Interviewer: This site on the Acidilobus signal recognition particle 19 kDa protein mixes acidic, basic and greasy side chains. How does an antibody Fv cover it without burying unpartnered charges?

The target is: MIALPKEDYEGKTVIWPSYIDSQVPRSRGRKVSLSHAVPAPTVDEIVRAARELGLDPVVEEKPYPRLWYQARARVVVAKRFGRAGTIRAIADKVRELRR

The starting binder is: VH: QVQLVQSGAEVKKPGSSVKVSCKASGYTRPSLSISWVRQAPGQGLEYLGYIFSSEDKINYNDKFKGRVTITADKSTSTAYMELSSLRSEDTAVYYCARPEYISYRKFSSVWGQGTMVTVSS VL: DVVMTQSPLSLPVTLGQPASISCRSSQSLLDKKGNTNLYWFQQRPGQSPRRLIYKASNRDSGVPDRFSGSGSGTDFTLKISRVEAEDVGVYYCMQWLQPPATFGQGTKLEIK

Predicted structure:
Amino acid sequence: MIALPKEDYEGKTVIWPSYIDSQVPRSRGRKVSLSHAVPAPTVDEIVRAARELGLDPVVEEKPYPRLWYQARARVVVAKRFGRAGTIRAIADKVRELRR
Amino acid sequence: QVQLVQSGAEVKKPGSSVKVSCKASGYTRPSLSISWVRQAPGQGLEYLGYIFSSEDKINYNDKFKGRVTITADKSTSTAYMELSSLRSEDTAVYYCARPEYISYRKFSSVWGQGTMVTVSS
Amino acid sequence: DVVMTQSPLSLPVTLGQPASISCRSSQSLLDKKGNTNLYWFQQRPGQSPRRLIYKASNRDSGVPDRFSGSGSGTDFTLKISRVEAEDVGVYYCMQWLQPPATFGQGTKLEIK
Repeated sequence: MIALPKEDYEGKTVIWPSYIDSQVPRSRGRKVSLSHAVPAPTVDEIVRAARELGLDPVVEEKPYPRLWYQARARVVVAKRFGRAGTIRAIADKVRELRR
Repeated sequence: QVQLVQSGAEVKKPGSSVKVSCKASGYTRPSLSISWVRQAPGQGLEYLGYIFSSEDKINYNDKFKGRVTITADKSTSTAYMELSSLRSEDTAVYYCARPEYISYRKFSSVWGQGTMVTVSS
Repeated sequence: DVVMTQSPLSLPVTLGQPASISCRSSQSLLDKKGNTNLYWFQQRPGQSPRRLIYKASNRDSGVPDRFSGSGSGTDFTLKISRVEAEDVGVYYCMQWLQPPATFGQGTKLEIK
């Protein structure tokens, strides 16, 4: 999770739900402060947020390592605001859409 | 709600093949992760194999290697399990199951309703 | 293959009383990352199985907290603190450390 250097595509970046999840400690992969995070964000919410921000989202599924053949999904988006800024913008938009 | 709906019951003769389908609904995912398990009448559970289609990863139980083929069609969100050279011992209910990732440290699983395959002469 | 052995195979229990089911593996289920690859499933009469416990002690979402898993290495236990009528069914342990995945024989829980 932390060391995934191939997650940044040319002009795009990867958004895992854990990056913006207030229930995830920073040590376990959260990438935004708690003031931007939301509890238990879904891939569908991230996709909707990314669409409203014009980021051309694409969903990918990846294996969850060594856990009963679990899979989890991530969203690949245009890197409009740099990696950190894009993650924060999506987190803020999900927060807004939940209102 | 995520659901797995399997194809209907089948009666087959020894030596023939059966192909059971497992359609996922309620998913917005581009791929499938499906495990197959069977249960002979009055018996316990037996693992057949799994597929994780986005990584083209397939694993089979060696007991069935050569007779079991597991595939997936991502465009229809459907997985298939085909068992060839059927024997009476293959009479069982065949289940598909998909793991579900809900959120951080929250998991569950979804199981199909089962498909009865009866092998008799 | 890893052999999974359950005990007892039949478990009559009085409603409201605790129940305990043992599972033993023929080799350790501890992986290199410190995870114990032991799982518990429940199959109610006439229904598909469902997973209750993953990684020996973690409840799946929606599983009541009266269910708990414990154990390490080769010896594992599923406990139900107060058996309810809906708990009737067959319980299976399963390992997923050494391919292929293998199940125990099952423990049939029934109300006396």

Designer: Every structure and binding effect here is computed rather than measured. Numbering is sequential along each chain. Binder residues are marked heavy-chain or light-chain; unmarked ones are the target's.

Interviewer: Heavy-chain R29 forms a salt bridge with target E61, and heavy-chain S31 hydrogen-bonds to it. Is binding lost with heavy-chain R29H and S31D?

Designer: Yes, predicted binding declines, and no reliable pose emerges. Removing a positive charge and adding a negative one beside E61 probably causes repulsion.

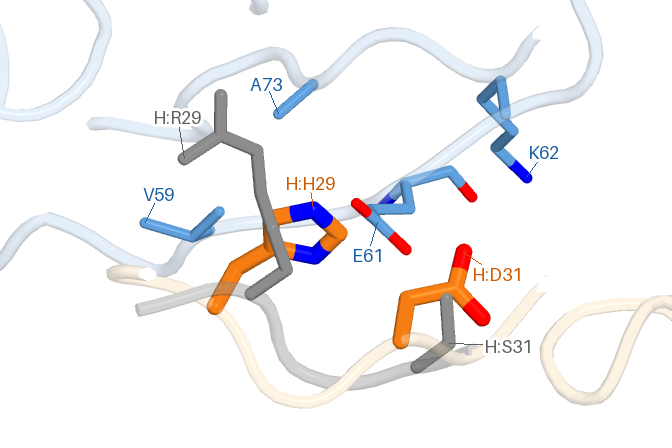
Heavy-chain R29H and S31D overlaid on the earlier pose near E61, with old side chains gray, new ones orange and target residues blue. Dashes in these pictures mark polar contacts in a single prediction; the description keeps to bonds found in a majority of the models.

Interviewer: Heavy-chain F107 rests against Y64, L67 and Q70, and light-chain W96 against W68 and Y69. Do heavy-chain F107Q and light-chain W96G leave binding better or worse?

Designer: Better, as modelled, making this the current lead. The glutamine grazes Q70 and A71, and the glycine L67. Heavy-chain Y27 gains a hydrogen bond to E61, and heavy-chain R105 escapes the like-charged R28. Shedding bulk may let the loops settle.

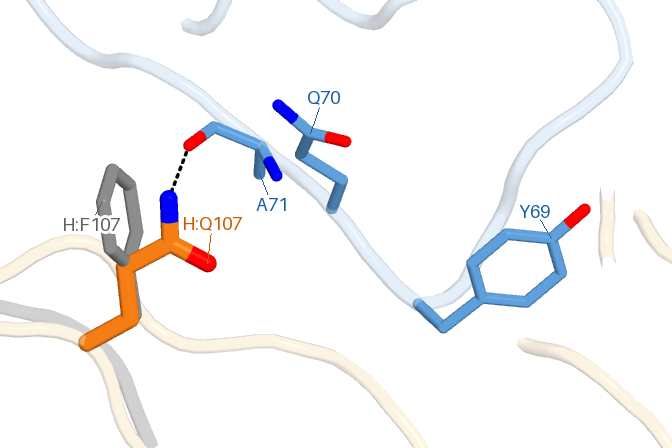
Heavy-chain F107Q near Q70 and A71, with the old binder overlaid on the new pose.

Interviewer: Heavy-chain S103 sits against T42, and light-chain G96 skims L67. Do heavy-chain S103F and light-chain G96V favour or disfavour binding?

Designer: They strongly disfavour predicted binding, leaving no dependable pose. Both add bulk, so crowding is plausible.

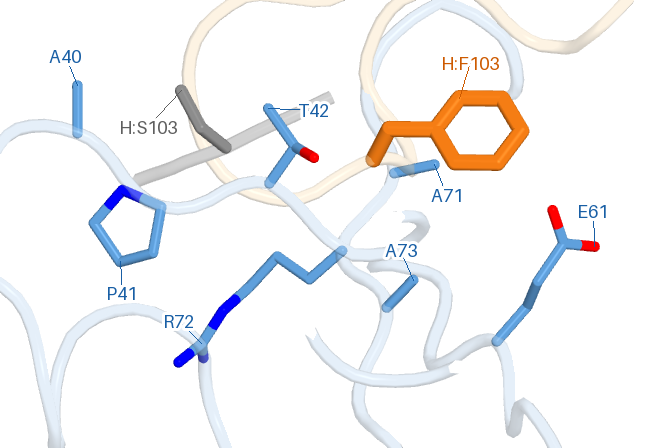
Heavy-chain S103F overlaid on the earlier pose near T42.

Interviewer: Heavy-chain S35 touches W68, and heavy-chain Y104 covers S18 and V24. How's binding affected by heavy-chain S35M and Y104N?

Designer: Very negatively, in the prediction. The placement is uncertain, but methionine may crowd W68, and asparagine offers V24 little nonpolar surface.

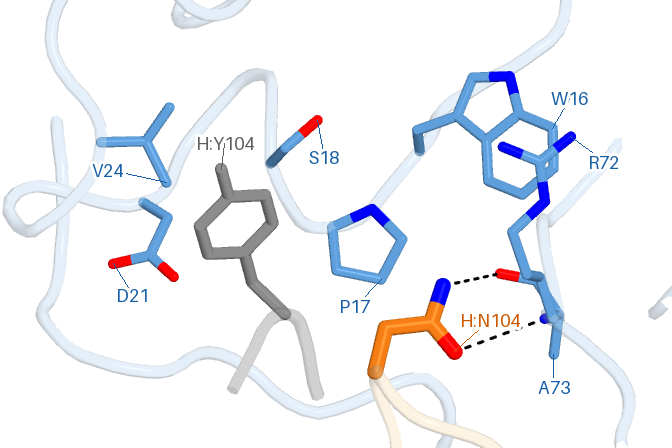
Heavy-chain Y104N near S18 and V24.

Interviewer: Heavy-chain R29 touches V59 and pairs with E61; heavy-chain R105 hydrogen-bonds to Q23's backbone. Classify heavy-chain R29V with R105G: affinity-enhancing, affinity-reducing or neutral?

Designer: Sharply affinity-reducing, as computed, with no trustworthy pose. Neither replacement can supply arginine's polar contacts, which probably matters.

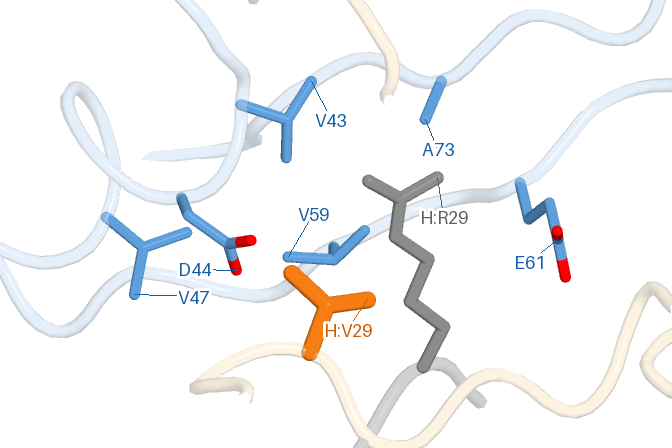
Heavy-chain R29V near V59 and E61.

Interviewer: Heavy-chain S54 brushes E61, as light-chain N37 does L67. Is binding lost with heavy-chain S54R and light-chain N37Y?

Designer: Yes, modelled binding declines. The arginine only grazes E60, while the tyrosine settles against L67. These contacts don't explain the drop.

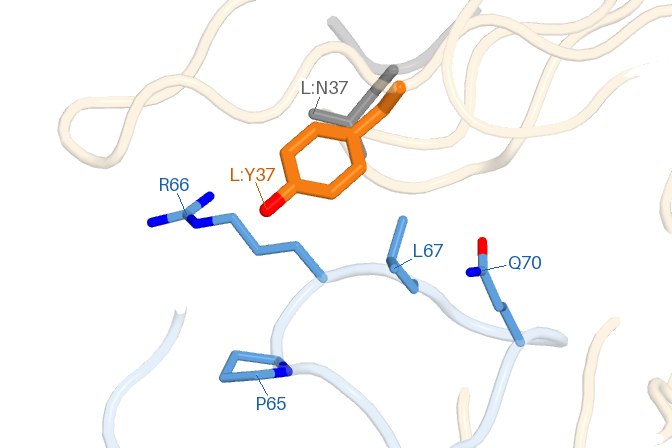
Light-chain N37Y beside L67.

Interviewer: Heavy-chain Y27 hydrogen-bonds to E61, and heavy-chain Y101 nestles among P17, V43, A71, R72 and A73. Tell me whether heavy-chain Y27H and Y101D leave binding better or worse.

Designer: Far worse, by prediction, without a settled pose. Aspartate likely suits that largely nonpolar pocket poorly, though the histidine may contribute too.

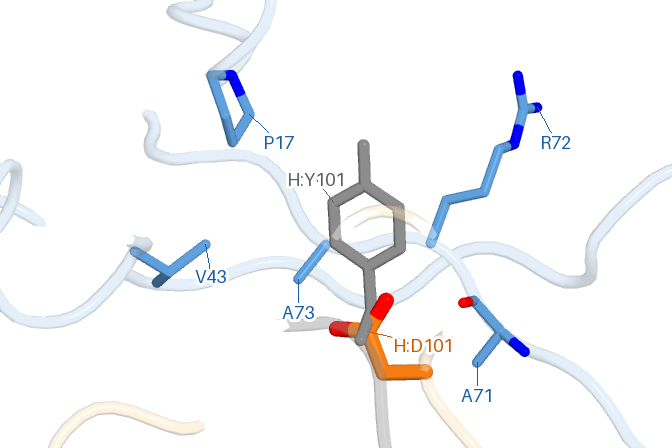
Heavy-chain Y101D among P17, V43 and A71 to A73.

Interviewer: Heavy-chain S33 has no lasting target contact, and light-chain K55 leans on Q70. Comment on whether heavy-chain S33I and light-chain K55V favour or disfavour binding.

Designer: They favour predicted binding, and both join the current lead. The isoleucine and heavy-chain S31 pack against E61, the valine skims L67, and heavy-chain R29 gains a salt bridge to D44. Filling space beside E61 may help, though neither swap is tested alone.

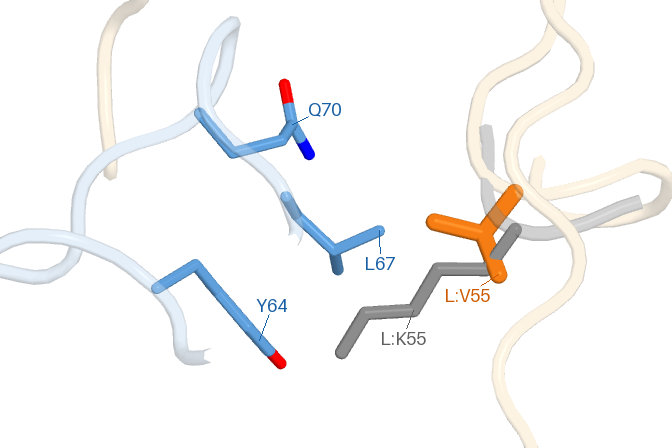
Light-chain K55V near Y64, L67 and Q70.

Interviewer: Heavy-chain P99 meets Q70, while light-chain L97 has no stable target partner. How's binding affected by heavy-chain P99S and light-chain L97W?

Designer: Negatively, as computed. Serine keeps the Q70 contact and tryptophan reaches R66, but heavy-chain Y101 loses A71 and light-chain Y39 loses Q70. Proline may help shape its loop.

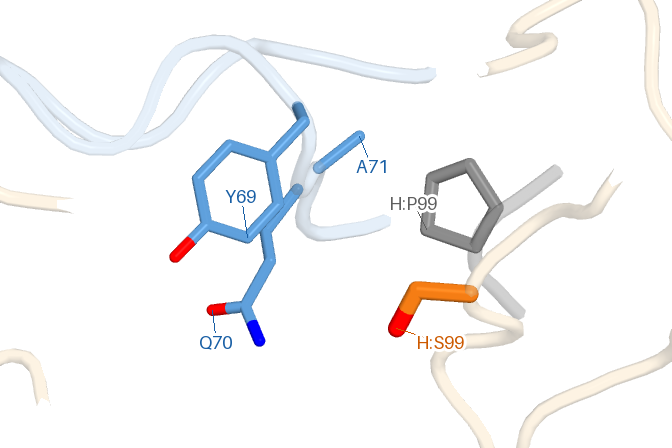
Heavy-chain P99S beside Q70.

Interviewer: Heavy-chain S103 still touches T42, and light-chain N37 now rests on L67. How would you classify heavy-chain S103W with light-chain N37V?

Designer: Strongly affinity-reducing in the model, with no convincing pose. Again, a large ring may not fit beside T42.

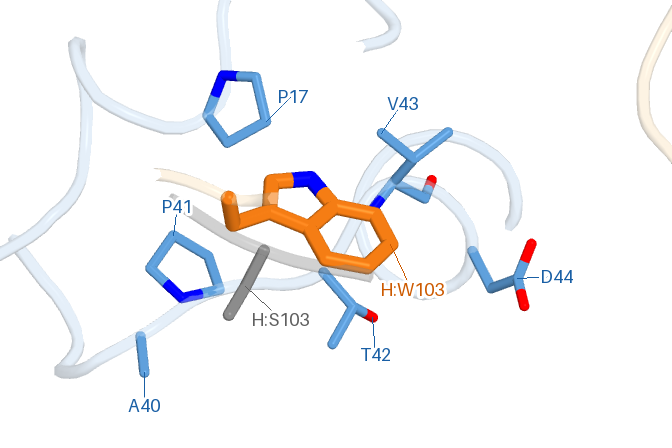
Heavy-chain S103W near P41, T42 and V43.

Interviewer: Heavy-chain Y104 lies over S18 and V24, and light-chain L97 remains unengaged. Is binding lost with heavy-chain Y104I and light-chain L97M?

Designer: No, predicted binding is roughly preserved, and the current lead stays. Isoleucine lightly touches S18, D21 and V24, methionine finds no steady partner, and heavy-chain R105 gains a hydrogen bond to Q23. The aromatic ring seems dispensable here.

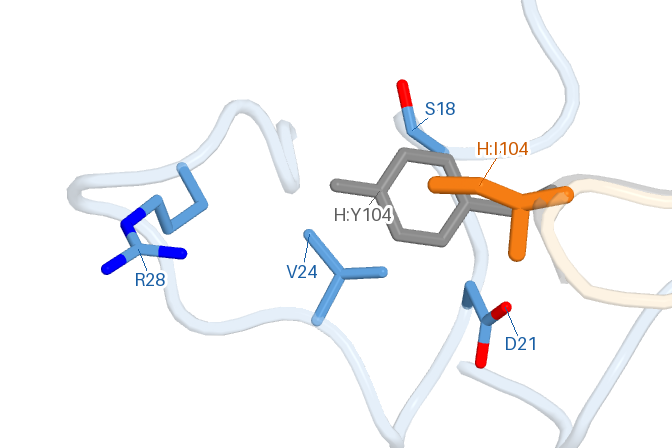
Heavy-chain Y104I near S18, D21 and V24.

Interviewer: Take that tyrosine over S18 and V24 again, and the asparagine on L67. Do heavy-chain Y104Q and light-chain N37Y leave binding better or worse?

Designer: Much worse, as predicted, although heavy-chain R105 gains bonds to D21 and Q23. Glutamine only skims P17, S18, D21 and V24, while the new tyrosine meets L67. The V24 patch may prefer nonpolar cover, but the light-chain swap could share the blame.

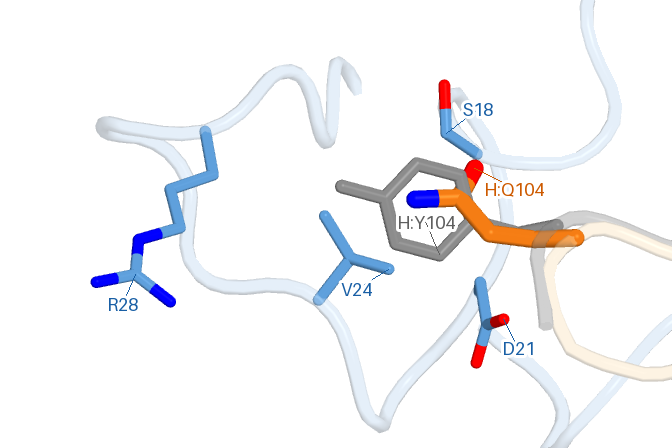
Heavy-chain Y104Q near S18, D21 and V24.

Interviewer: Heavy-chain R29 pairs with D44 and lies along V59 and E61; light-chain N37 touches L67. Do heavy-chain R29V and light-chain N37Y favour or disfavour binding?

Designer: They disfavour modelled binding. Tyrosine retains L67, but valine makes no lasting contact, and heavy-chain S31 stops packing against E61. The missing salt bridge is a likely cost.

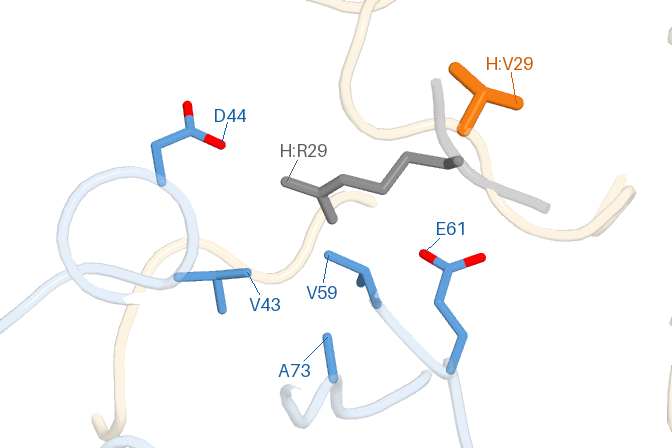
Heavy-chain R29V near D44, V59 and E61.

Interviewer: Heavy-chain S103 contacts T42, and its neighbouring tyrosine S18 and V24. How's binding affected by heavy-chain S103F and Y104H?

Designer: Very negatively, by computation, and the pose is unresolved. Every trial with a ring replacing this serine fares badly, suggesting limited room, though each includes another swap.

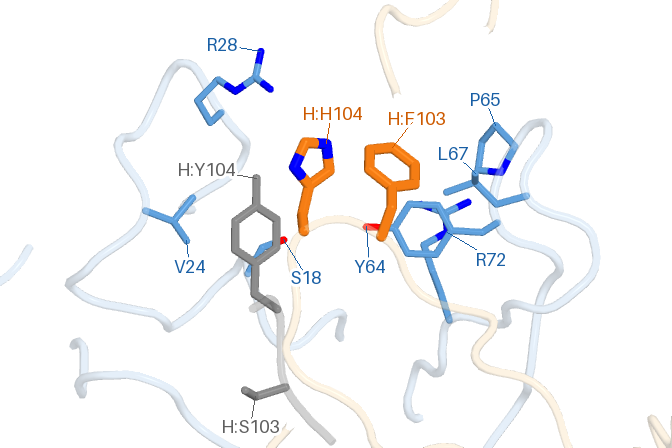
Heavy-chain Y104H and S103F overlaid on the earlier pose, with S18, V24 and R28.

Interviewer: Heavy-chain R105 only brushes Q23, and light-chain L97 has no regular contact. Classify heavy-chain R105Q with light-chain L97V.

Designer: Affinity-enhancing, as predicted, and both enter the current lead. Glutamine hydrogen-bonds to D21 and Q23 and rests against A40, while valine stays unengaged. That suggests the shorter, neutral amide fits this polar patch, without proving it responsible.

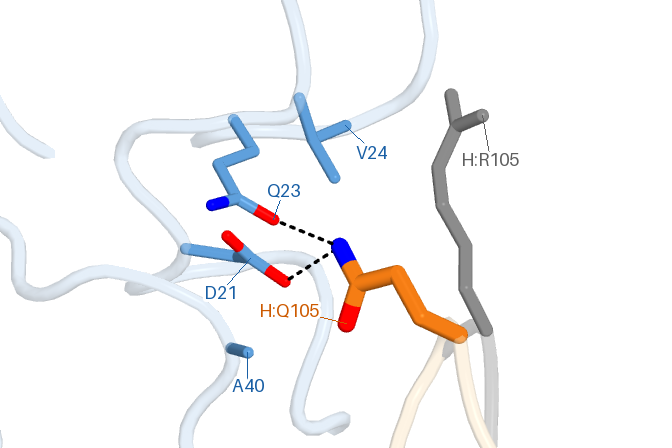
Heavy-chain R105Q among D21, Q23 and A40.

Interviewer: That glutamine now holds D21, Q23 and A40, whereas heavy-chain I58 makes no consistent contact. Is binding lost with heavy-chain I58T and Q105G?

Designer: Yes, expected binding falls steeply, with no credible pose. Glycine cannot make those side-chain hydrogen bonds and may loosen the loop; threonine's part is unclear.

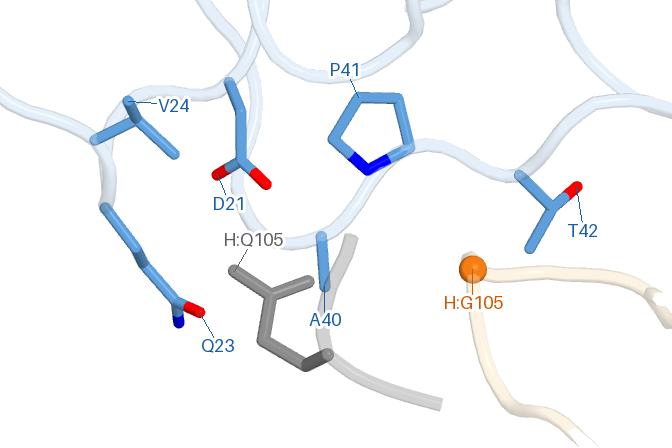
Heavy-chain Q105G overlaid on the earlier pose near D21, Q23 and A40.

Interviewer: Heavy-chain P99 touches Y69 and Q70, and heavy-chain Y101 fills the pocket between P17, V43 and A71 to A73. Is binding better or worse with heavy-chain P99I and Y101F?

Designer: Worse, in the model. The pose shifts: isoleucine's backbone hydrogen-bonds to Y69, phenylalanine's to Y69 and A71, and heavy-chain R29 loses D44 and E61. The new bonds apparently don't repay leaving the pocket.

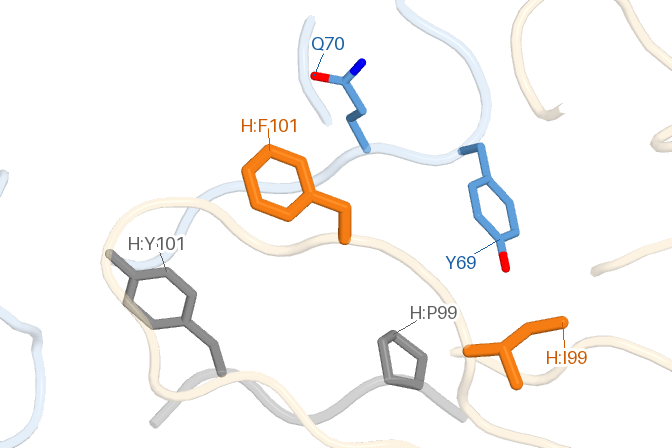
Heavy-chain Y101F and P99I near Y69 and Q70, with the old binder overlaid on the new pose.

Interviewer: Heavy-chain P30 rests on V59, with heavy-chain Y101 in that same pocket. Do heavy-chain P30S and Y101F favour or disfavour binding?

Designer: They greatly disfavour predicted binding, and the pose moves again. Serine makes a backbone hydrogen bond with V59 and touches E60, phenylalanine merely grazes Y69, and the D44 salt bridge disappears. Tyrosine's hydroxyl may help position the binder, but both phenylalanine trials also remove a proline.

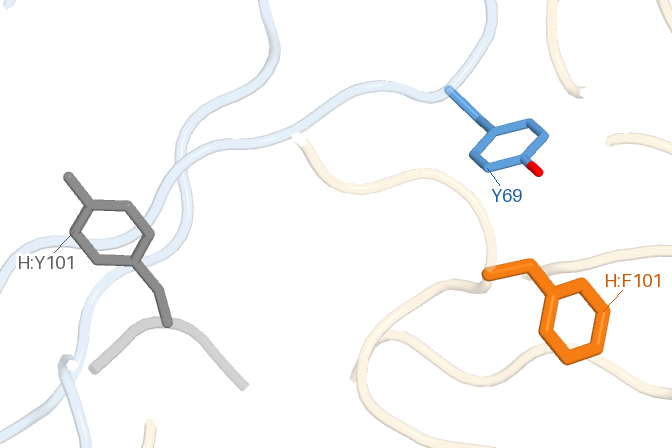
Heavy-chain Y101F near Y69, with the old binder overlaid on the new pose.

Interviewer: Which design ranks best overall?

Designer: The one carrying heavy-chain S33I, R105Q and F107Q with light-chain K55V, W96G and L97V. Its predicted binding is far better than the start's, and its interface is modelled with confidence.

Its sequence is: VH: QVQLVQSGAEVKKPGSSVKVSCKASGYTRPSLIISWVRQAPGQGLEYLGYIFSSEDKINYNDKFKGRVTITADKSTSTAYMELSSLRSEDTAVYYCARPEYISYQKQSSVWGQGTMVTVSS VL: DVVMTQSPLSLPVTLGQPASISCRSSQSLLDKKGNTNLYWFQQRPGQSPRRLIYVASNRDSGVPDRFSGSGSGTDFTLKISRVEAEDVGVYYCMQGVQPPATFGQGTKLEIK

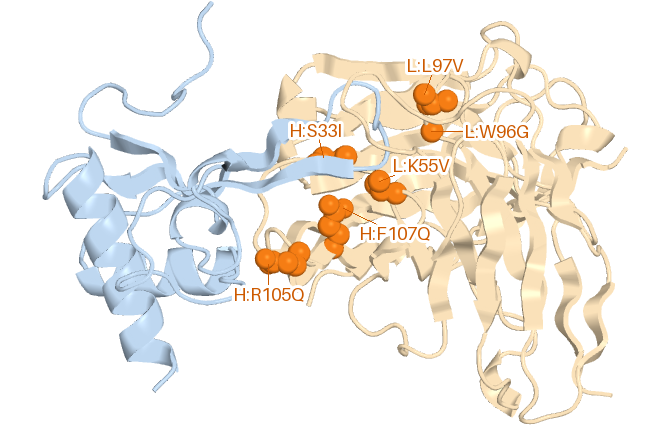
The whole final complex, with the target pale blue, the binder pale orange and side chains that differ from the start as orange spheres.

Interviewer: What does this target want from a binder?

Designer: The predictions favour an interface carried mostly by the heavy chain. Heavy-chain R29 and R98 supply positive charges for D44 and E61, with heavy-chain I33 packing beside E61. Heavy-chain Y101 fills the pocket by V43, and heavy-chain Q105 offers an amide to D21 and Q23. Between them, heavy-chain 103 seems to need a small side chain and 104 a substantial nonpolar surface. Heavy-chain Y47 and Y50 cover W68, and heavy-chain F52 and E55 meet K62 and P63, though no trial varies them.

Because the swaps come in pairs, single-position lessons remain inferences. Still, the predictions favour keeping heavy-chain P30, P99 and light-chain N37. They weigh against acid at heavy-chain 31 or 101, rings at heavy-chain 103, glycine at heavy-chain 105, and the pairing of bulky aromatics at heavy-chain 107 and light-chain 96.